# A nanobody against a Bacillaceae FAD-dependent oxidoreductase

The target was an FAD-dependent oxidoreductase from Bacillaceae.

Target sequence: MYDVAIIGGGPAGASAALFTSKANKKTILFDHGKSITSKAWVENHYGVDSIKGPELLKKGQEQAEKFGTEIVNDEVMEIKDSGGVYTLTTSESSFNAEHIIFATGMSVKLADQFGLSIKDGIEPRVSKIIETDANGHTDMPKVWAAGTVAGVSVHTIITSGDGAKVAIHVVSELNGKRYVDHDILT

Starting nanobody, numbered sequentially along the chain: QVQLVESGGGLVQAGGSLRLSCGASGTIFNIVLMGWYRQASGKQRELVASINTFGTAYYADSVKGRFTISRDNAKNTVYLQMNSLKPEDTAVYYCKAMDQLEEFNLLYWGQGTQVTVSS

Predicted complex (target, then binder):
């Protein structure tokens, strides 16, 4: 039983996983290697002079793993509501989670299959997005979306920031009060 | 304040094993993450392994399959079992703990223990 399942290992998903796992939430991240970032050369991410997309993805996932994110390199094929928790099914196994974050980038296929509301995107080359409120809530309880799939700008600094933002709201809901991640130099 | 005390370092021949321990004491709120870093002479300190409260472990690529991190919550102690040691594993090994008080993450380091692997 996981507190949070995150679908998609791009900048939004890995950033969200970093925040939820660092907040001591049992976190699983599903990555099938389909992020468009894998083909990028990045020179517009604040704090990083330049980085190849594959390296950015690797670094982000390693950060999340350092705080205890479990990463499954397989595609989520189906999600079902199983009486107060969600069951995610891959080709090899099933997993239960209380909260889900969709961070599936350019694809709404799984979200549409699951029954989330889908609308037209406004970004060039992003035709469909998951409908969310300002905090990343979808129209299903404890189901969220972050990054490109939620209609934010495709830039890696923005999608990673959106992943962090949505994760903070997820953790706040799990804790029953506003969450802030504040490291103290000792 | 939390104090971290490492033990178990020493001199060992290549292919050998060592088990490091790090005990936390003092005013503890909720230690959510413990880990081991190492620093070889002339190099930067690097994360070797970490473990959270759920038992989920991370390992650097250079030690996967050879090192195992584990945690005893009752004793607030983290262990690093180091097998198949190589000369490049020679370093000072530091324990790190993240103790969580509400939204604040209090980060503590041990003083380090020397591990020397001879050929």
């Amino acid at each position: 039983m996981y507190d949070v399942a995150i679908i998609g290992g791009g900048p939004a998903g890995a950033s969200a996983a970093l925040f939820t796992s660092k907040a001591n939430k049992k976190t699983i991240l599903f990555d099938h290697g389909k992020s468009i970032t894998s083909k990028a050369w990045v020179e517009n991410h604040y704090g990083v002079d330049s980085i190849k997309g594959p390296e950015l993805l690797k670094k982000g996932q390693e950060q999340a793993e350092k705080f205890g994110t479990e990463i499954v390199n397989d595609e989520v094929m189906e999600i079902k509501d199983s009486g107060g928790v969600y069951t995610l099914t891959t080709s090899e196994s099933s997993f239960n989670a209380e909260h889900i974050i969709f961070a599936t980038g350019m694809s709404v296929k799984l979200a549409d299959q699951f029954g989330l509301s889908i609308k037209d995107g406004i970004e060039p080359r992003v035709s469909k997005i998951i409908e969310t409120d300002a905090n990343g809530h979808t129209d299903m309880p404890k189901v969220w979306a972050a990054g490109t799939v939620a209609g934010v700008s495709v830039h890696t600094i923005i999608t990673s920031g959106d992943g962090a933002k949505v994760a903070i709201h997820v953790v706040s809901e799990l804790n029953g009060k506003r969450y802030v991640d504040h490291d103290i130099l000792t | 304040q939390v104090q971290l005390v490492e033990s178990g370092g020493g001199l060992v021949q290549a292919g050998g094993s060592l088990r490091l321990s790090c005990g936390a004491s003092g005013t503890i709120f909720n230690i959510v993450l413990m880990g081991w870093y190492r620093q070889a002479s002339g190099k930067q300190r690097e994360l070797v392994a970490s473990i959270n409260t759920f038992g989920t472990a991370y390992y650097a690529d250079s030690v996967k399959g050879r090192f195992t991190i584990s945690r005893d919550n009752a004793k607030n102690t983290v262990y690093l079992q180091m097998n198949s040691l190589k000369p490049e594993d020679t370093a000072v090994y530091y324990c790190k703990a993240m103790d969580q008080l509400e939204e604040f993450n209090l980060l503590y380091w041990g003083q380090g223990t020397q591990v020397t692997v001879s050929s």

All structures and binding outcomes described here were computed by a predictive model, not measured.

## The helix at E62–K66 and the C-terminal strand

Trial 1 made Y58R+Q100R in the starting nanobody. Y58, in CDR2, lay against the target's helical residues E65 and K66, while Q100, in CDR3, only grazed target K22, A23 and N24. Predicted affinity was far lower, and the starting design remained the running best. The model found no reliable binding arrangement. Both arginines would have brought positive charge near target lysines, so repulsion was a possible cause.

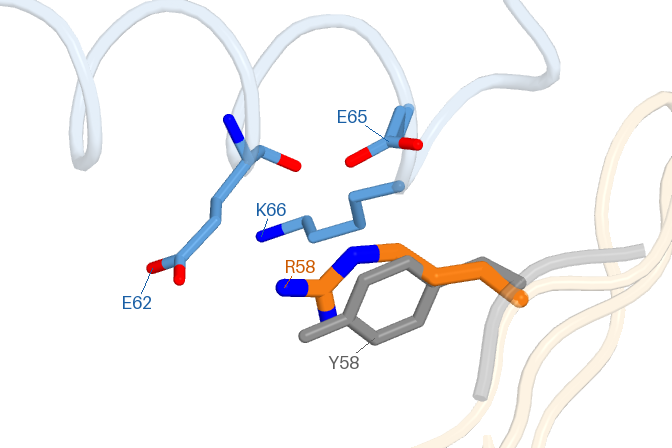
Y58R beside target E62, E65 and K66, with the old side chain in gray, the new one in orange and target residues in blue. In every panel, a dashed line is a polar contact in that particular model; the description keeps to bonds found in a majority of the models.

Trial 2 combined E102D+L107H in CDR3. E102 had no lasting contact, and L107 made a backbone hydrogen bond to target T186. The pair was expected to enhance affinity and became the running best. D102 formed a salt bridge with target K177, and H107 both packed against and hydrogen-bonded to target D183. The shorter acid may have placed its charge better, and histidine offered a polar group that leucine lacked. Either or both could account for the gain.

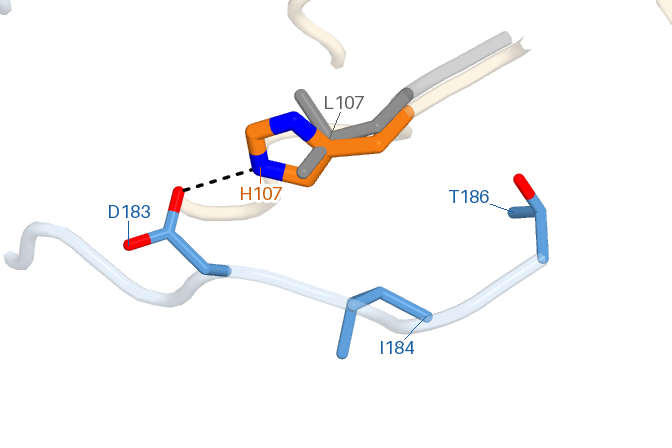
L107H with target D183, I184 and T186.

Trial 3 introduced Y58W+F104S, replacing the tyrosine on target E65 and K66 and a phenylalanine that rested on target H182 and I184. The calculation favored this variant, and both mutations were carried forward. W58 kept the helix contacts and also reached E62, whereas S104 barely met its neighbors. The broader indole ring probably covered more of the aliphatic stems of the helix's charged side chains. Packing by F104 was apparently dispensable in this combination.

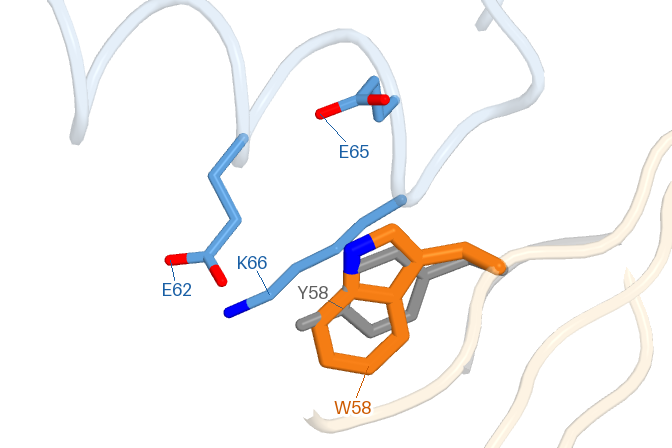
Y58W with target E62, E65 and K66.

## The loops at N24 and G68, and the center of CDR3

In trial 4, V32M+T56S altered a CDR1 valine that touched target N24 and a CDR2 threonine that touched target G68. The variant was expected to be a much weaker binder and was set aside. With no dependable model of the complex, the reason was uncertain. Methionine may have been too long for the space beside N24, or the threonine methyl may have been missed.

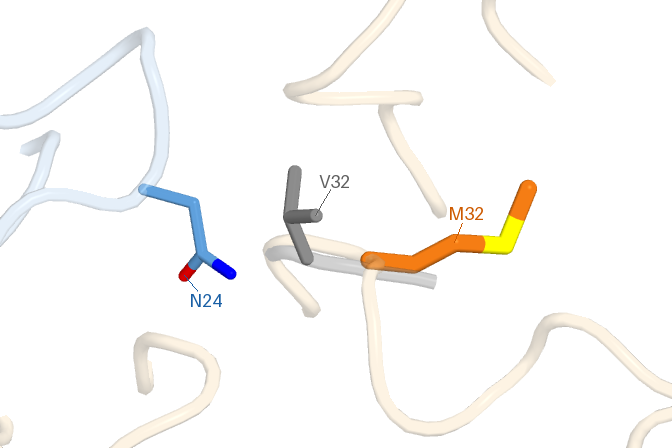
V32M near target N24, with the variant overlaid on the earlier design's pose.

Trial 5 paired N30I+N105G. N30 only brushed target N24. N105 hydrogen-bonded to target D181 and D183, packed on H182 and D183, and paired its backbone with those of H182 and I184. These mutations were expected to reduce affinity sharply and were not kept. No convincing complex emerged. Glycine removed the amide that engaged the aspartates and probably loosened the backbone pairing, although N30I could also have contributed.

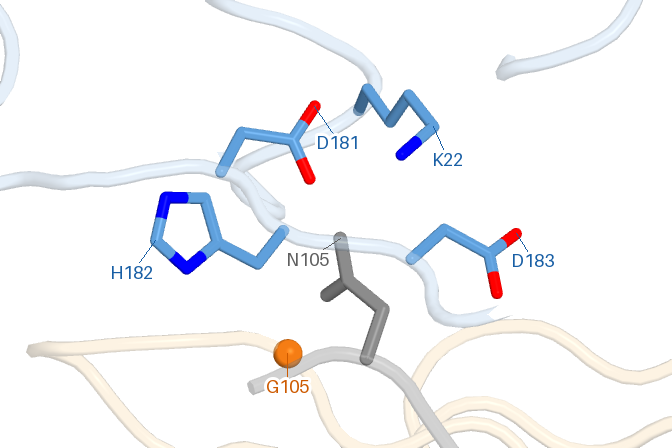
N105G with target K22, D181, H182 and D183.

Trial 6 tested W58Y+H107I. W58 spanned target E62, E65 and K66, and H107 engaged D183 while keeping a backbone hydrogen bond to T186. The calculation strongly disfavored the pair, leaving the running best unchanged. Y58 no longer reached E62, and I107 made backbone hydrogen bonds with I184 and T186 but lost D183. Elsewhere, the binder's D61 came close to the like-charged target E62, and its E103 stopped packing on target V180. The extra backbone bonding apparently could not offset these changes.

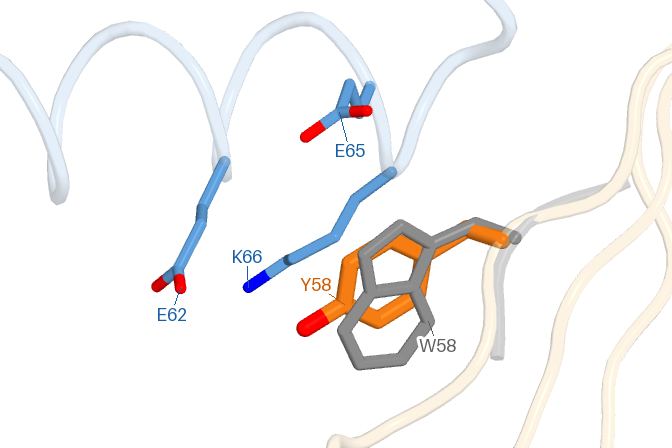
W58Y with target E62, E65 and K66.

Trial 7 made F54D+E103L. F54 lay across target N24, K25 and K26, while E103 touched target V180 and shared a backbone hydrogen bond with H182. Predicted affinity was much lower, and the variant was dropped. It could not be placed on the target with confidence. An aspartate might seem a natural partner for lysines, but the lost ring had probably supplied useful packing along the loop. Leucine also removed a polar group at 103, and the two effects could not be separated.

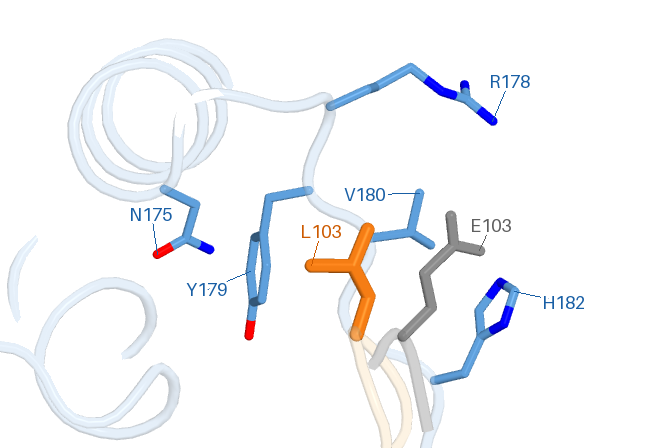
E103L with target N175, R178, Y179, V180 and H182, the variant overlaid on the earlier design's pose.

## CDR3 between K22 and the target's tail

Trial 8 changed two more CDR3 residues with M98V+Y108L. M98 packed against target K22, and Y108 had only a glancing contact with target T186. The pair was expected to hurt binding and was not retained. Neither new residue held a steady contact. Valine was probably too short to reach the lysine's hydrocarbon stem, though the lost tyrosine may also have helped to shape the loop.

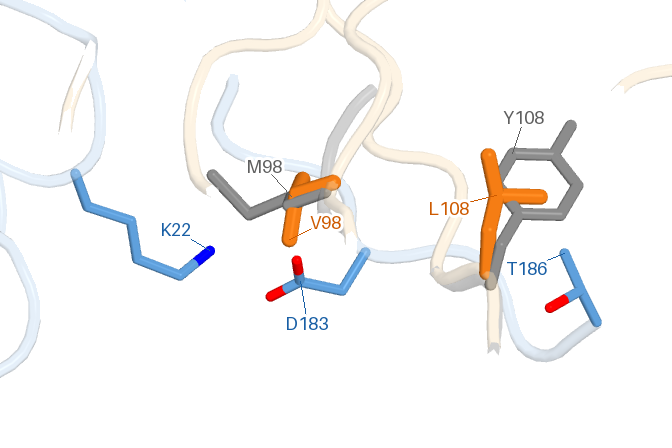
M98V and Y108L with target K22, D183 and T186.

In trial 9, L33F+N105Y enlarged the CDR1 leucine on target F67 and the asparagine that bonded to target D181 and D183. This variant was expected to be a weaker binder, so the running best stood. F33 still packed on F67. Y105 touched K22 and D181 and hydrogen-bonded to Y179 and the K22 backbone. It kept the backbone pairing with H182 but lost that with I184, along with the hydrogen bonds to the aspartates. Its new contacts may have been poor substitutes for asparagine's compact network, although crowding by F33 could not be excluded.

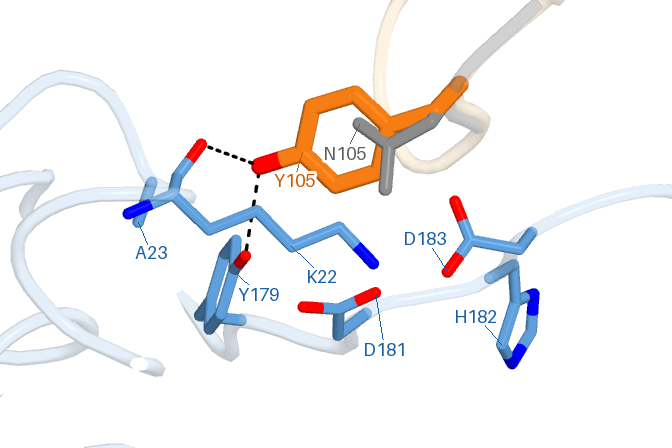
N105Y with target K22, A23, Y179, D181, H182 and D183.

Trial 10 applied W58Y+H107L, restoring the starting residues in place of the tryptophan on target E62, E65 and K66 and the histidine on target D183. The calculation disfavored the reversion, and W58 and H107 stayed. Y58 touched only E65 and K66, and L107 kept just the backbone hydrogen bond to T186. The lost contacts with E62 and D183 offered a likely explanation. This variant differed from that of trial 6 only at 107 and fared less badly, suggesting that leucine suited the position better than β-branched isoleucine.

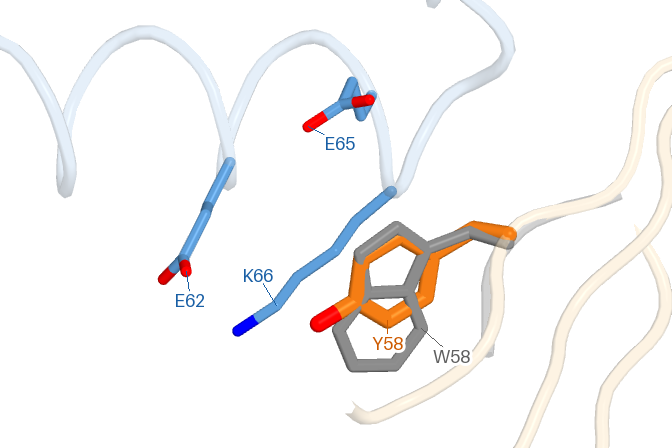
W58Y beside target E62, E65 and K66.

## CDR2 and the segment around V180

Trial 11 brought in T56N+E103D. T56 rested on target G68, and E103 packed on target V180 with its backbone bonded to H182. Predicted affinity was higher, and this design became the running best. N56 added a hydrogen bond to the G68 backbone. D103 kept the earlier contacts, packed on Y179 and hydrogen-bonded to the V180 backbone. Nearby, the binder's N52 settled against G68, and N105 gained a further bond to the H182 backbone. Both new side chains seemed well sized to reach exposed target backbone, but their separate shares were unknown.

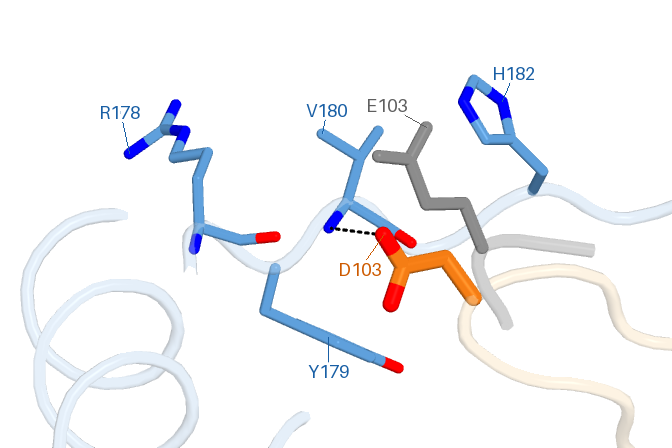
E103D with target R178, Y179, V180 and H182.

Trial 12 examined S50W+W58H. S50 hydrogen-bonded to the backbone of target K66, and W58 at this stage packed on E65 and K66. The mutations were expected to reduce affinity greatly and were discarded. The model gave no trustworthy pose. Tryptophan at 50 removed the hydroxyl and probably crowded a close approach to the helix, while histidine at 58 offered less surface for packing.

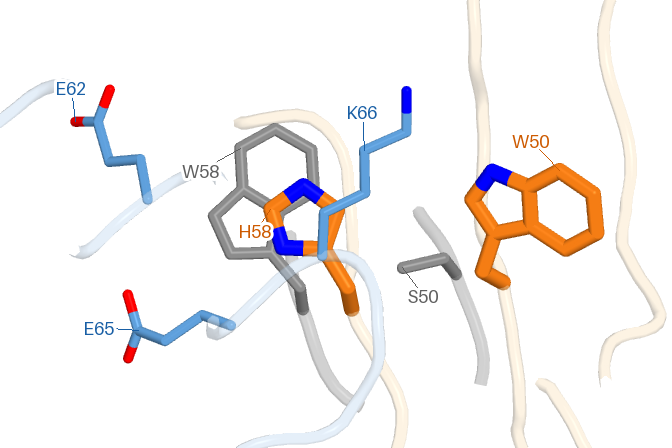
W58H and S50W with target E62, E65 and K66.

Trial 13 combined F54Y+D103E. F54 covered target N24, K25 and K26, and D103 engaged target Y179, V180 and H182. The result was expected to be a weaker binder and did not replace the running best. Y54 hydrogen-bonded to the N24 backbone but packed only on K26. E103 lost both the Y179 contact and the hydrogen bond to the V180 backbone. Each addition was small, a hydroxyl or a methylene, yet either may have spoiled a close fit.

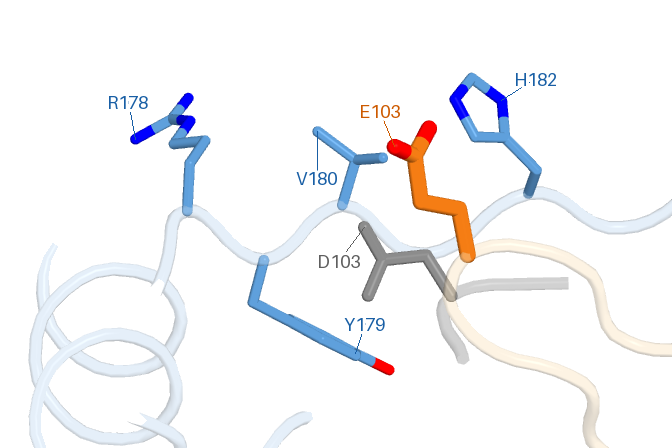
D103E with target R178, Y179, V180 and H182.

Trial 14 made W58Y+D103Y, exchanging the tryptophan on target E65 and K66 and the aspartate beside target Y179, V180 and H182. These changes were expected to hurt binding and were not adopted. Y58 packed on E62, E65 and K66 and even hydrogen-bonded to E62. Y103, however, lost the Y179 contact and the bond to the V180 backbone, and N105 lost its added bond to H182. The contacts pointed toward position 103 as the cause, without proving it.

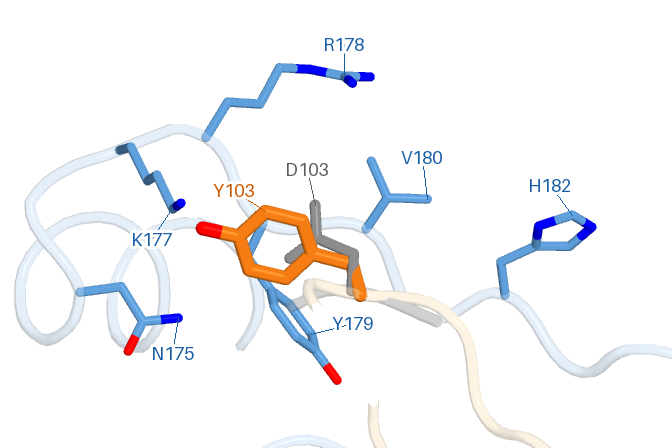
D103Y with target N175, K177, R178, Y179, V180 and H182.

Trial 15 introduced S50K+T53I in CDR2, where S50 hydrogen-bonded to the backbone of target K66 and T53 to target N24. The calculation disfavored this pair by a wide margin, and it was not kept. No credible binding mode was found. Both hydroxyls were gone, and the new lysine may also have been crowded or repelled near K66.

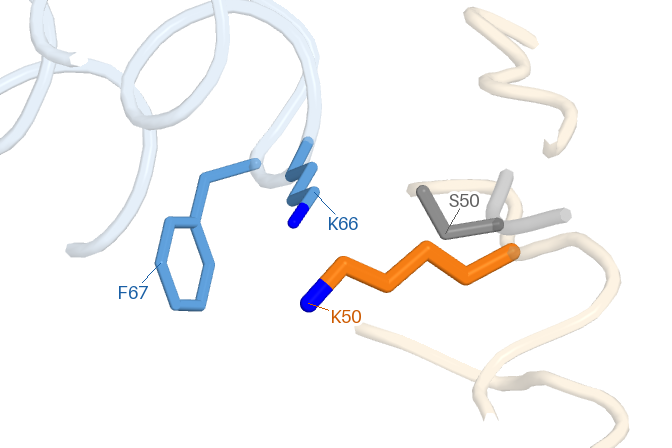
S50K with target K66 and F67.

## The whole interface

The best design came from trial 11 and carried T56N+Y58W+E102D+E103D+F104S+L107H. Its interface was modelled with confidence, and its predicted affinity was far higher than that of the starting nanobody.

Final sequence: QVQLVESGGGLVQAGGSLRLSCGASGTIFNIVLMGWYRQASGKQRELVASINTFGNAWYADSVKGRFTISRDNAKNTVYLQMNSLKPEDTAVYYCKAMDQLDDSNLHYWGQGTQVTVSS

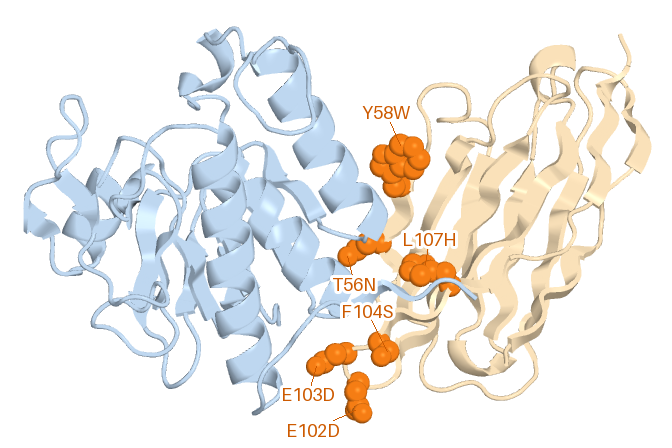
The final complex, with the target in pale blue, the binder in pale orange and side chains that differ from the start as orange spheres.

The predictions favored a CDR3 that paired its backbone with the target's C-terminal strand and supported it with compact polar side chains. These were D102 for target K177, D103 for Y179 and V180, N105 for D181 and D183, and H107 for D183. The binder's L106 packed on I184 and M98 on K22, while serine sufficed at 104.

On the other side, the calculations favored small hydrogen-bonding residues in CDR2: S50 for the target's K66 backbone, T53 for N24 and N56 for the G68 backbone. Aromatic rings supplied packing, with F54 across N24–K26 and W58 on E65 and K66. The binder's V32, L33 and L47 added nonpolar contacts with N24, F67 and K66, respectively.

The predictions argued against bulk at 50, new positive charges near the target's lysines, larger side chains at 103, glycine or tyrosine at 105, and aliphatic residues at 107, especially isoleucine. Because mutations were tried in pairs, most of these preferences remained inferences about the individual positions.